How can a nanobody grip a helical surface where charged, polar and oily side chains lie side by side? It has to cover the nonpolar patches without stranding a charge or a hydrogen-bonding group away from water. That is the problem posed by this site on immunity protein 8 of a polymorphic toxin system from Capnocytophaga. Every structure and binding outcome here is computed, with no laboratory measurement behind it.

Target sequence: MKELLFEEDKEYVAIVEASKCRTYIGFIEALNEAFFIHTGQEPHINDTMWYIFSSDVGHRKIKMLFMRSGALKKLPIYDEIIADLIQWKRYWESENAKNQLEWEFC

Starting nanobody: QVQLQESGGGLVQAGGSLRLSCAASAAPGVRLRFGWYRQAPGKERAAAAAAFGGGFFFAADSVKGRFTISRDNAKNTVYLQMNSLKPEDTAVYYCAALRVSSPEDEYWGQGTQVTVSS

Modelled complex:
Amino acid sequence: MKELLFEEDKEYVAIVEASKCRTYIGFIEALNEAFFIHTGQEPHINDTMWYIFSSDVGHRKIKMLFMRSGALKKLPIYDEIIADLIQWKRYWESENAKNQLEWEFC
Amino acid sequence: QVQLQESGGGLVQAGGSLRLSCAASAAPGVRLRFGWYRQAPGKERAAAAAAFGGGFFFAADSVKGRFTISRDNAKNTVYLQMNSLKPEDTAVYYCAALRVSSPEDEYWGQGTQVTVSS
Repeated sequence: MKELLFEEDKEYVAIVEASKCRTYIGFIEALNEAFFIHTGQEPHINDTMWYIFSSDVGHRKIKMLFMRSGALKKLPIYDEIIADLIQWKRYWESENAKNQLEWEFC
Repeated sequence: QVQLQESGGGLVQAGGSLRLSCAASAAPGVRLRFGWYRQAPGKERAAAAAAFGGGFFFAADSVKGRFTISRDNAKNTVYLQMNSLKPEDTAVYYCAALRVSSPEDEYWGQGTQVTVSS
């Protein structure tokens, strides 16, 4: 169960440590930490996305804040992360009109 | 630009399987992200599965355990393996792609009909 309490219409703000986003596995780990996801298994995006974007355990409105992201924006993985975020937004918002995914790099 | 061609749709009995293909054409060196969407009669188009960076794949809750997305990079082709099909899986299935370097641009195939009879 998630540690943060959310009302249906409130935005969940996930603090993502961008310094961990130097590899794709590091990106998954940073997301797991930001969403308090603990699977006991090797990190896998499918499990992470299931926890984040599930009506049973997820939140309708999500904002990801990528903290300390200046170095990340200069790394090749940055384009991969942006492409994933855009794909995830398309997926999530297609599931329900109240669903929202946004992000910010700080 | 990117052009997408779906194939493999058709009529199948409930409990059966079907494999959809999406062949992409794009300039050399273009990196693509793929997703499969479907639109049932009278419903909005919804995501079914997606291929992400790092070789990872996702399947939506409604099809998890039954649908698997895969990719053949040599053929620039993505597949949707659909098992244990149900009548409620009846829809037009669309392949969608974006370019990693310019992900705001959407590219869509024409769609392929999947009909699951009881």

Numbering runs sequentially along each chain rather than by an antibody scheme. At the start, binder Arg31 and Arg33 in the CDR1 loop form salt bridges with target Glu80, and Arg33 also reaches target Asp84. In CDR2, Phe52, Phe56 and Phe58 cover a patch that includes target Tyr24, Met49, Trp88 and Tyr91. CDR3 lies along the target helix from Asp79 to Arg90. Each step makes replacements in the baseline, the best binder so far.

If we introduce Phe52Lys+Leu98Glu, does predicted binding go down?

Result: Yes, it drops sharply, and the baseline stays. Binder Phe52 rests against target Met49, Asp84, Gln87 and Trp88, and Leu98 in CDR3 against target Ala83. The variant cannot be placed reliably. Burying new charges is probably costly, though neither replacement is isolated.

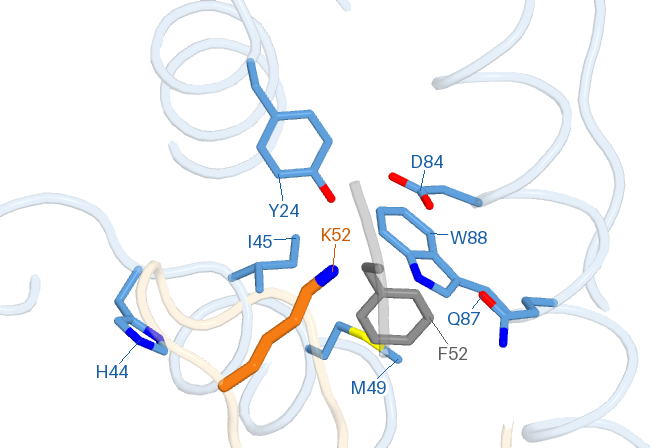
Phe52Lys overlaid on the baseline pose, with the old side chain gray, the new one orange, and target residues including Met49, Asp84 and Trp88 blue. Dashes in these pictures mark polar contacts in a single prediction; the text follows the consensus of the predictions, so the two can differ.

Is Phe56Gly predicted to be affinity-enhancing, affinity-reducing or neutral?

Result: Affinity-enhancing in the model, so it becomes the baseline. The CDR2 ring lies against target Tyr24, Ile28, His44 and Ile45, whereas glycine only grazes Ile45 and Asn46. Lost packing does not explain a gain; perhaps the loop settles more easily with glycine.

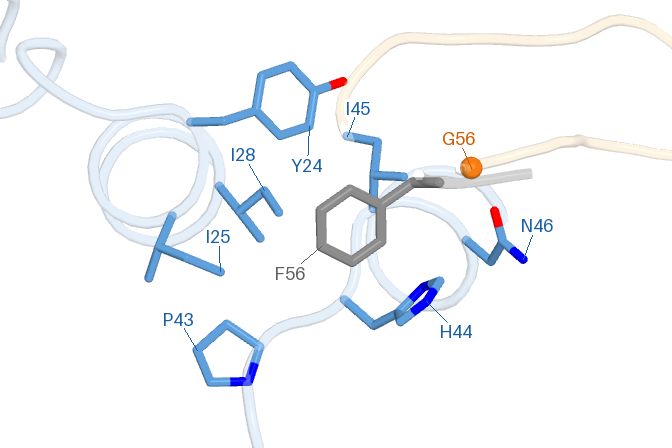
Phe56Gly beside target Tyr24, Ile28, His44 and Ile45.

Does Phe52Asn reduce the binder's predicted hold on the target?

Result: Yes, the computed hold is greatly reduced, and Phe52 stays. No dependable binding arrangement emerges. A small polar amide probably cannot substitute for the nonpolar surface that the ring offers target Met49 and Trp88.

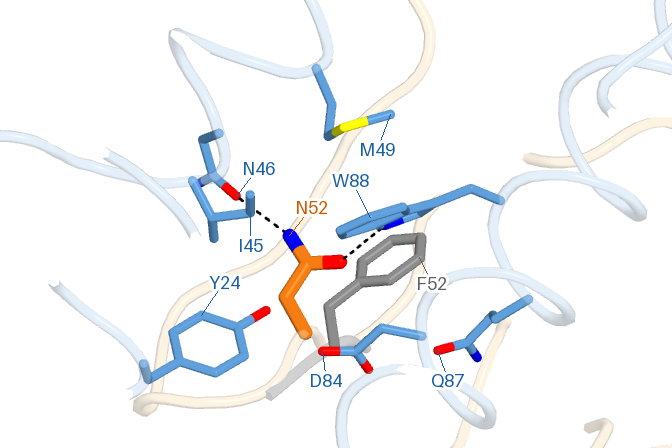
Phe52Asn among target Met49, Asp84, Gln87 and Trp88.

If we swap in Gly54Val, is the binder expected to hold on any differently?

Result: Not really; predicted binding is about the same, and glycine stays. In CDR2, valine turns a glancing touch on target Tyr24 into packing, and binder Asp61 gains a hydrogen bond to target Ser55. However, binder Gly53 loses its backbone bond to Tyr24 and binder Pro103 leaves target Ile82, so the changes may cancel.

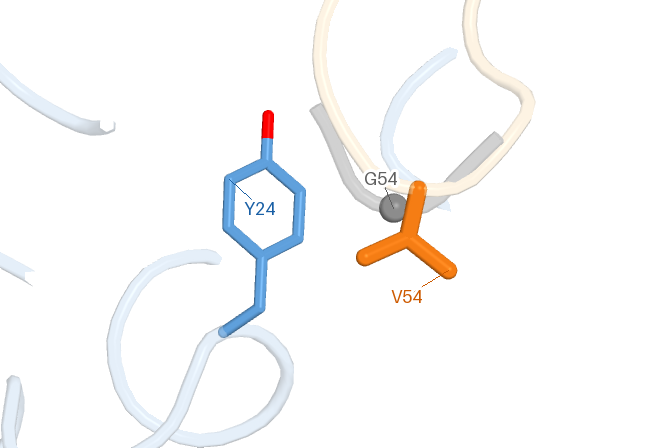
Gly54Val next to target Tyr24.

So if we introduce Phe52Tyr+Pro103Ser, does modelled binding go down?

Result: Yes, it falls a long way, and neither is kept. Tyrosine still meets target Met49, Asp84 and Trp88, trades Gln87 for Ile45, and hydrogen-bonds to Asn46. In CDR3, proline's packing against target Ile82, Ala83 and Ile86 dwindles to serine's faint contact with Ile86. Either the added hydroxyl or the lost proline could be responsible.

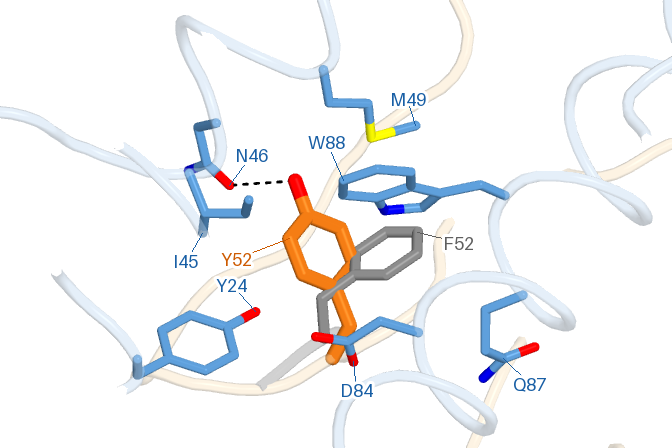
Phe52Tyr with target Ile45, Asn46, Met49 and Trp88.

Does the prediction class Phe34Trp+Phe58Leu+Ser101Arg as enhancing, reducing or neutral?

Result: Strongly affinity-reducing as modelled, with no credible placement; the baseline stands. Beforehand, Phe34 in CDR1 bonds through its backbone to target Gln87, binder Phe58 covers target Met49 and Tyr91, and Ser101 in CDR3 skims target Asp79. Losing the ring at 58 is one plausible cause among the three.

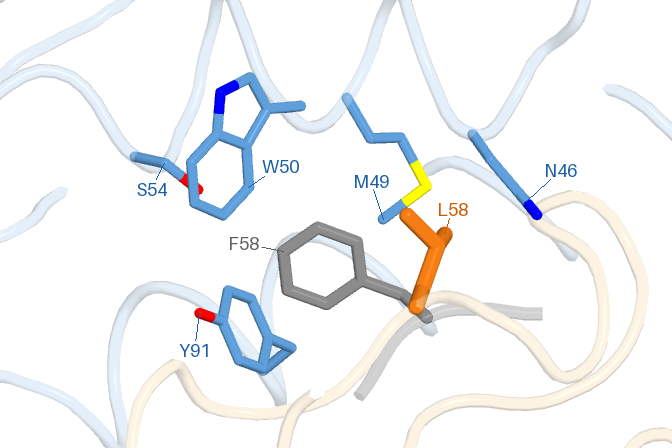
Phe58Leu overlaid on the baseline pose near target Met49, Trp50 and Tyr91.

May I ask whether Phe34Asn+Leu98Tyr reduces the computed hold?

Result: Yes, the predicted hold weakens, and the pair is dropped. Binder position 34 keeps its backbone bond to target Gln87. Tyrosine retains leucine's contacts with target Ala83, Ile86 and Gln87, reaches Arg90, and hydrogen-bonds to the target backbone, but binder Pro103 loses target Ile82 and Ala83. That loss, or the missing Phe34 ring, may outweigh the additions.

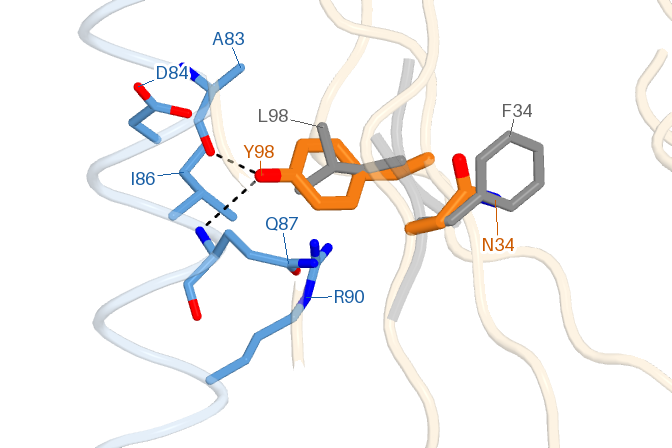
Leu98Tyr and Phe34Asn beside target Ala83, Ile86, Gln87 and Arg90.

With Phe57Thr+Leu98Phe swapped in, does the modelled binder hold on any differently?

Result: Yes, it is predicted to hold better, and both enter the baseline. Position 57 in CDR2 keeps its backbone bond to target Asn46. The new ring meets target Ala83 and Gln87, without leucine's Ile86 contact. Binder Ala47 and Ala51 lose backbone bonds and Pro103 loses some packing, so the contacts leave the improvement unexplained.

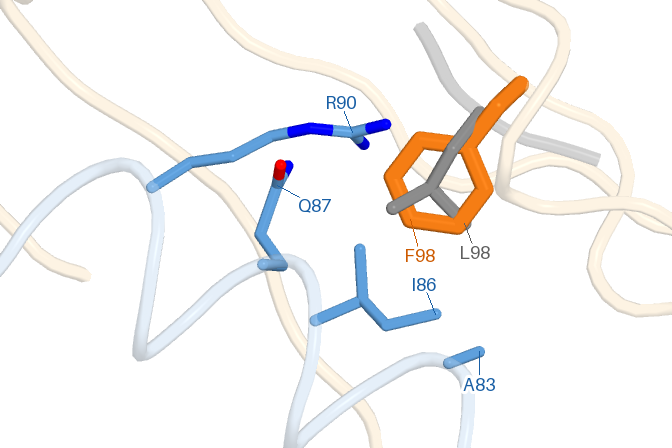
Leu98Phe beside target Ala83, Ile86, Gln87 and Arg90.

If we introduce Phe52Ile+Gly53Ala+Gly56Arg, does predicted binding go down?

Result: No, it rises greatly, and all three CDR2 replacements join the baseline. Isoleucine lies against target Asp84 and Gln87, where the ring meets Met49, Gln87 and Trp88. Alanine keeps the backbone bond to target Asp84 and exchanges the one to Tyr24 for packing, while arginine also leans on Tyr24. Binder Tyr37 now meets target Arg90, and binder Ala47 regains its bond to target Ser94. The loop may seat better, but no single replacement can take the credit.

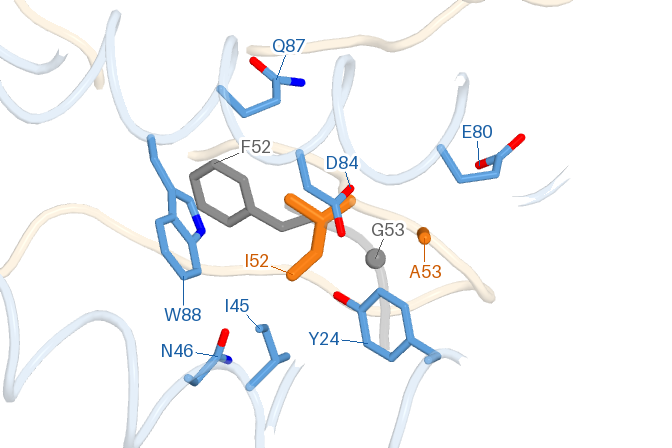
Phe52Ile and Gly53Ala with target Tyr24, Asp84, Gln87 and Trp88.

Is Phe58Tyr+Phe98Tyr computed to enhance affinity, reduce it or leave it alone?

Result: It reduces predicted affinity severely and is discarded. In this baseline, binder Phe58 nestles among target Met49, Gln87, Trp88 and Tyr91, and binder Phe98 spans target Ala83, Ile86, Gln87 and Arg90. Adding two hydroxyls leaves no trustworthy complex, suggesting that at least one lacks room or a polar partner.

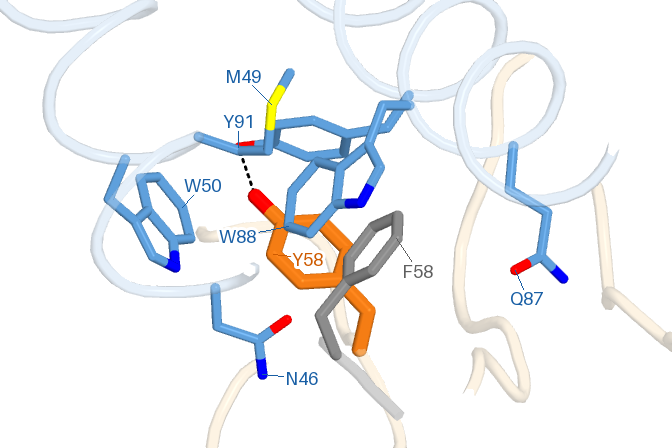
Phe58Tyr among target Met49, Gln87, Trp88 and Tyr91.

Does Ala50Ser+Phe58Tyr+Phe98Ile loosen the binder's expected hold?

Result: Yes, the modelled hold is far weaker, and the baseline remains. Ala50 in CDR2 touches target Gln87, as both rings do, and the variant finds no convincing fit. Phe58Tyr is shared with the previous step, which casts suspicion on it without isolating it.

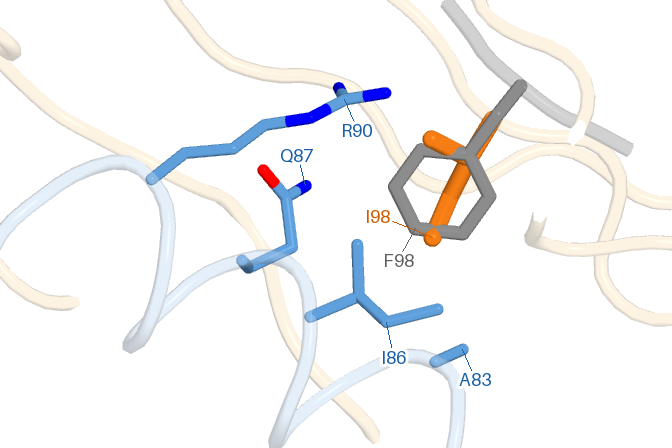
Phe98Ile near target Ala83, Ile86, Gln87 and Arg90.

If we swap in Ala59Tyr+Glu106Lys, does the predicted grip change?

Result: Yes, much of the computed grip is lost, so neither is retained. Ala59 in CDR2 only brushes target Trp50, while Glu106 in CDR3 forms a salt bridge with target Arg90. The variant's placement is uncertain. Lysine would face a like charge, although tyrosine's bulk may also contribute.

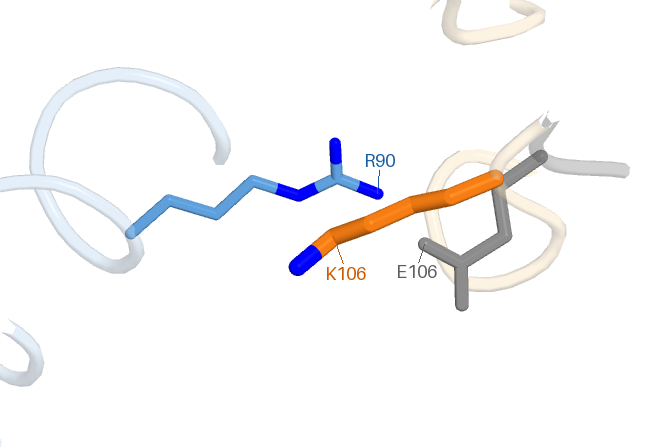
Glu106Lys overlaid on the baseline pose beside target Arg90.

So with Phe98Gly introduced, does computed binding go down?

Result: Yes, it drops steeply, and Phe98 stays. Glycine has no side chain to lay across target Ala83, Ile86, Gln87 and Arg90, and no reliable complex appears. An empty space and a floppier CDR3 are both likely costs.

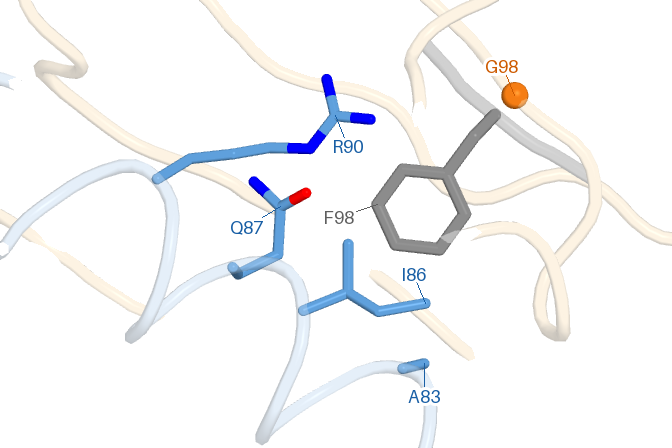
Phe98Gly facing target Ala83, Ile86, Gln87 and Arg90.

How does the prediction classify Phe58Leu: enhancing, reducing or neutral?

Result: Strongly affinity-reducing in the model, so it is not adopted. This replacement alone leaves the binder without a well-defined position. Leucine is hydrophobic too, which suggests that target Met49, Gln87, Trp88 and Tyr91 need the ring's size and flat shape.

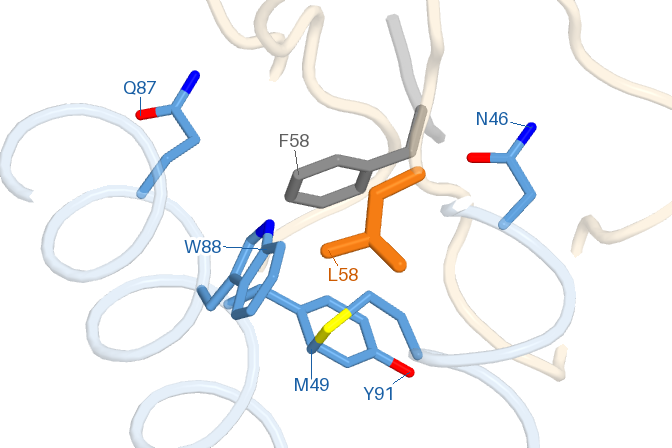
Phe58Leu among target Met49, Gln87, Trp88 and Tyr91.

May I ask whether Phe58Ile+Phe98Leu+Arg99Ile weakens the modelled hold?

Result: Yes, the predicted hold is much reduced, and the baseline is unchanged. Binder Ile58 loses target Met49, and binder Leu98 loses target Ala83 and Arg90. Position 99 in CDR3 has no lasting target contact either way. Binder Arg56 shifts from target Tyr24 to His44. The smaller side chains at 58 and 98 probably underfill the interface.

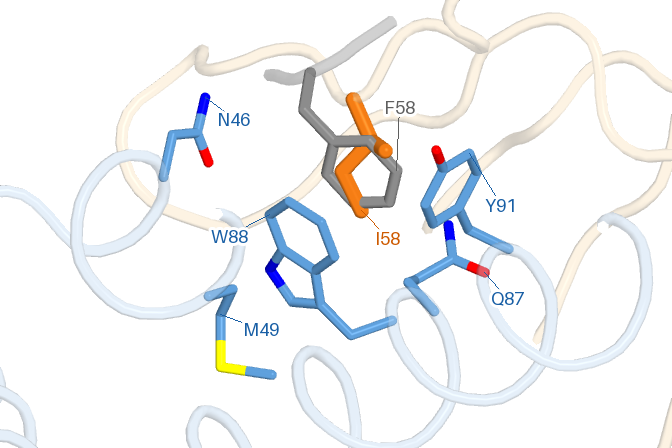
Phe58Ile with target Met49, Gln87, Trp88 and Tyr91.

With Arg33Lys+Arg56Lys in place, is the binder expected to hold on differently?

Result: Yes, it is predicted to hold far less well, and both arginines stay. Binder Arg33 bridges target Glu80 and Asp84, and binder Arg56 rests on target Tyr24. Lysines preserve the charge yet yield no dependable fit, so arginine's reach or flat, multiply hydrogen-bonding tip may matter at one or both positions.

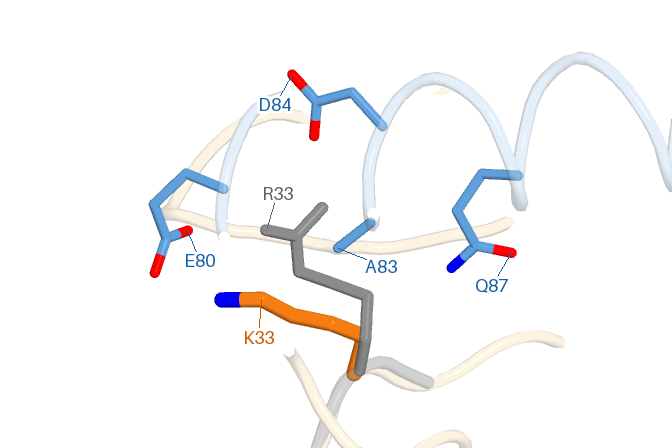
Arg33Lys overlaid on the baseline pose near target Glu80, Ala83, Asp84 and Gln87.

If we introduce Glu106Met, does predicted binding go down?

Result: Yes, it falls heavily, and glutamate is kept. Uncharged methionine cannot form the salt bridge to target Arg90, and the complex is no longer placed with confidence. Simply removing the charge appears costly, even without reversing it.

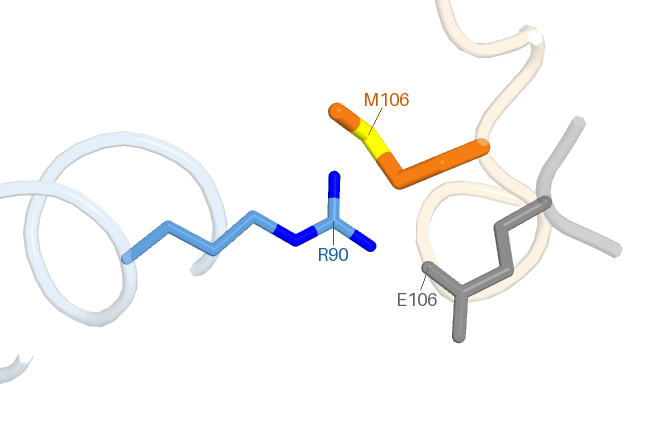
Glu106Met next to target Arg90.

Is Phe98Trp modelled as affinity-enhancing, affinity-reducing or neutral?

Result: Strongly affinity-reducing by prediction, and the baseline stands. The variant has no clear binding arrangement. The larger double ring may not fit where phenylalanine lies against target Ala83, Ile86, Gln87 and Arg90; together with the glycine result, this suggests a narrow size preference.

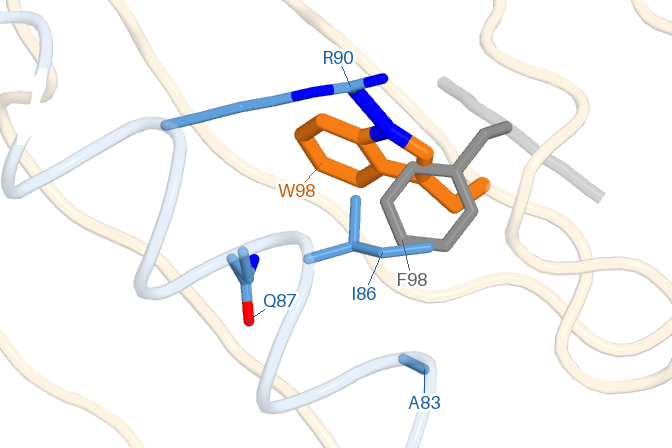
Phe98Trp beside target Ala83, Ile86, Gln87 and Arg90.

Which design comes out best overall?

It carries Phe52Ile+Gly53Ala+Phe56Arg+Phe57Thr+Leu98Phe. It is predicted to bind far better than the start, and its interface is modelled with confidence.

Final nanobody: QVQLQESGGGLVQAGGSLRLSCAASAAPGVRLRFGWYRQAPGKERAAAAAAIAGGRTFAADSVKGRFTISRDNAKNTVYLQMNSLKPEDTAVYYCAAFRVSSPEDEYWGQGTQVTVSS

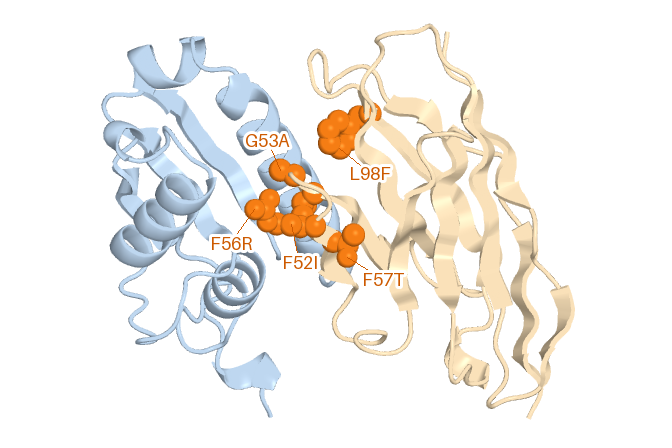
The whole final complex, with the target pale blue, the binder pale orange, and side chains that differ from the start as orange spheres.

What does this target want from a binder?

The predictions favor closely fitted nonpolar side chains flanked by complementary charges. They favor phenylalanine at binder position 58, against target Met49, Trp88 and Tyr91, and at binder position 98, across the target helix from Ala83 to Arg90. They also favor glutamate at binder position 106 opposite target Arg90, and arginine at binder position 33 opposite target Glu80 and Asp84, although that arginine is never replaced alone.

In CDR2, the preferred combination is hydrophobic Ile52 with Ala53 and Arg56, the latter two resting on target Tyr24. Binder positions 34, 47, 51, 53 and 57 add backbone hydrogen bonds.

The predictions argue against a polar or charged residue at binder position 52, a smaller aliphatic one at 58, glycine or tryptophan at 98, and loss of the negative charge at 106. Tyrosine at 52, 58 or 98 also fares poorly, though it appears only alongside other replacements. Extra contacts alone are an unreliable guide to predicted binding here, where the fit of the whole loop seems to matter more.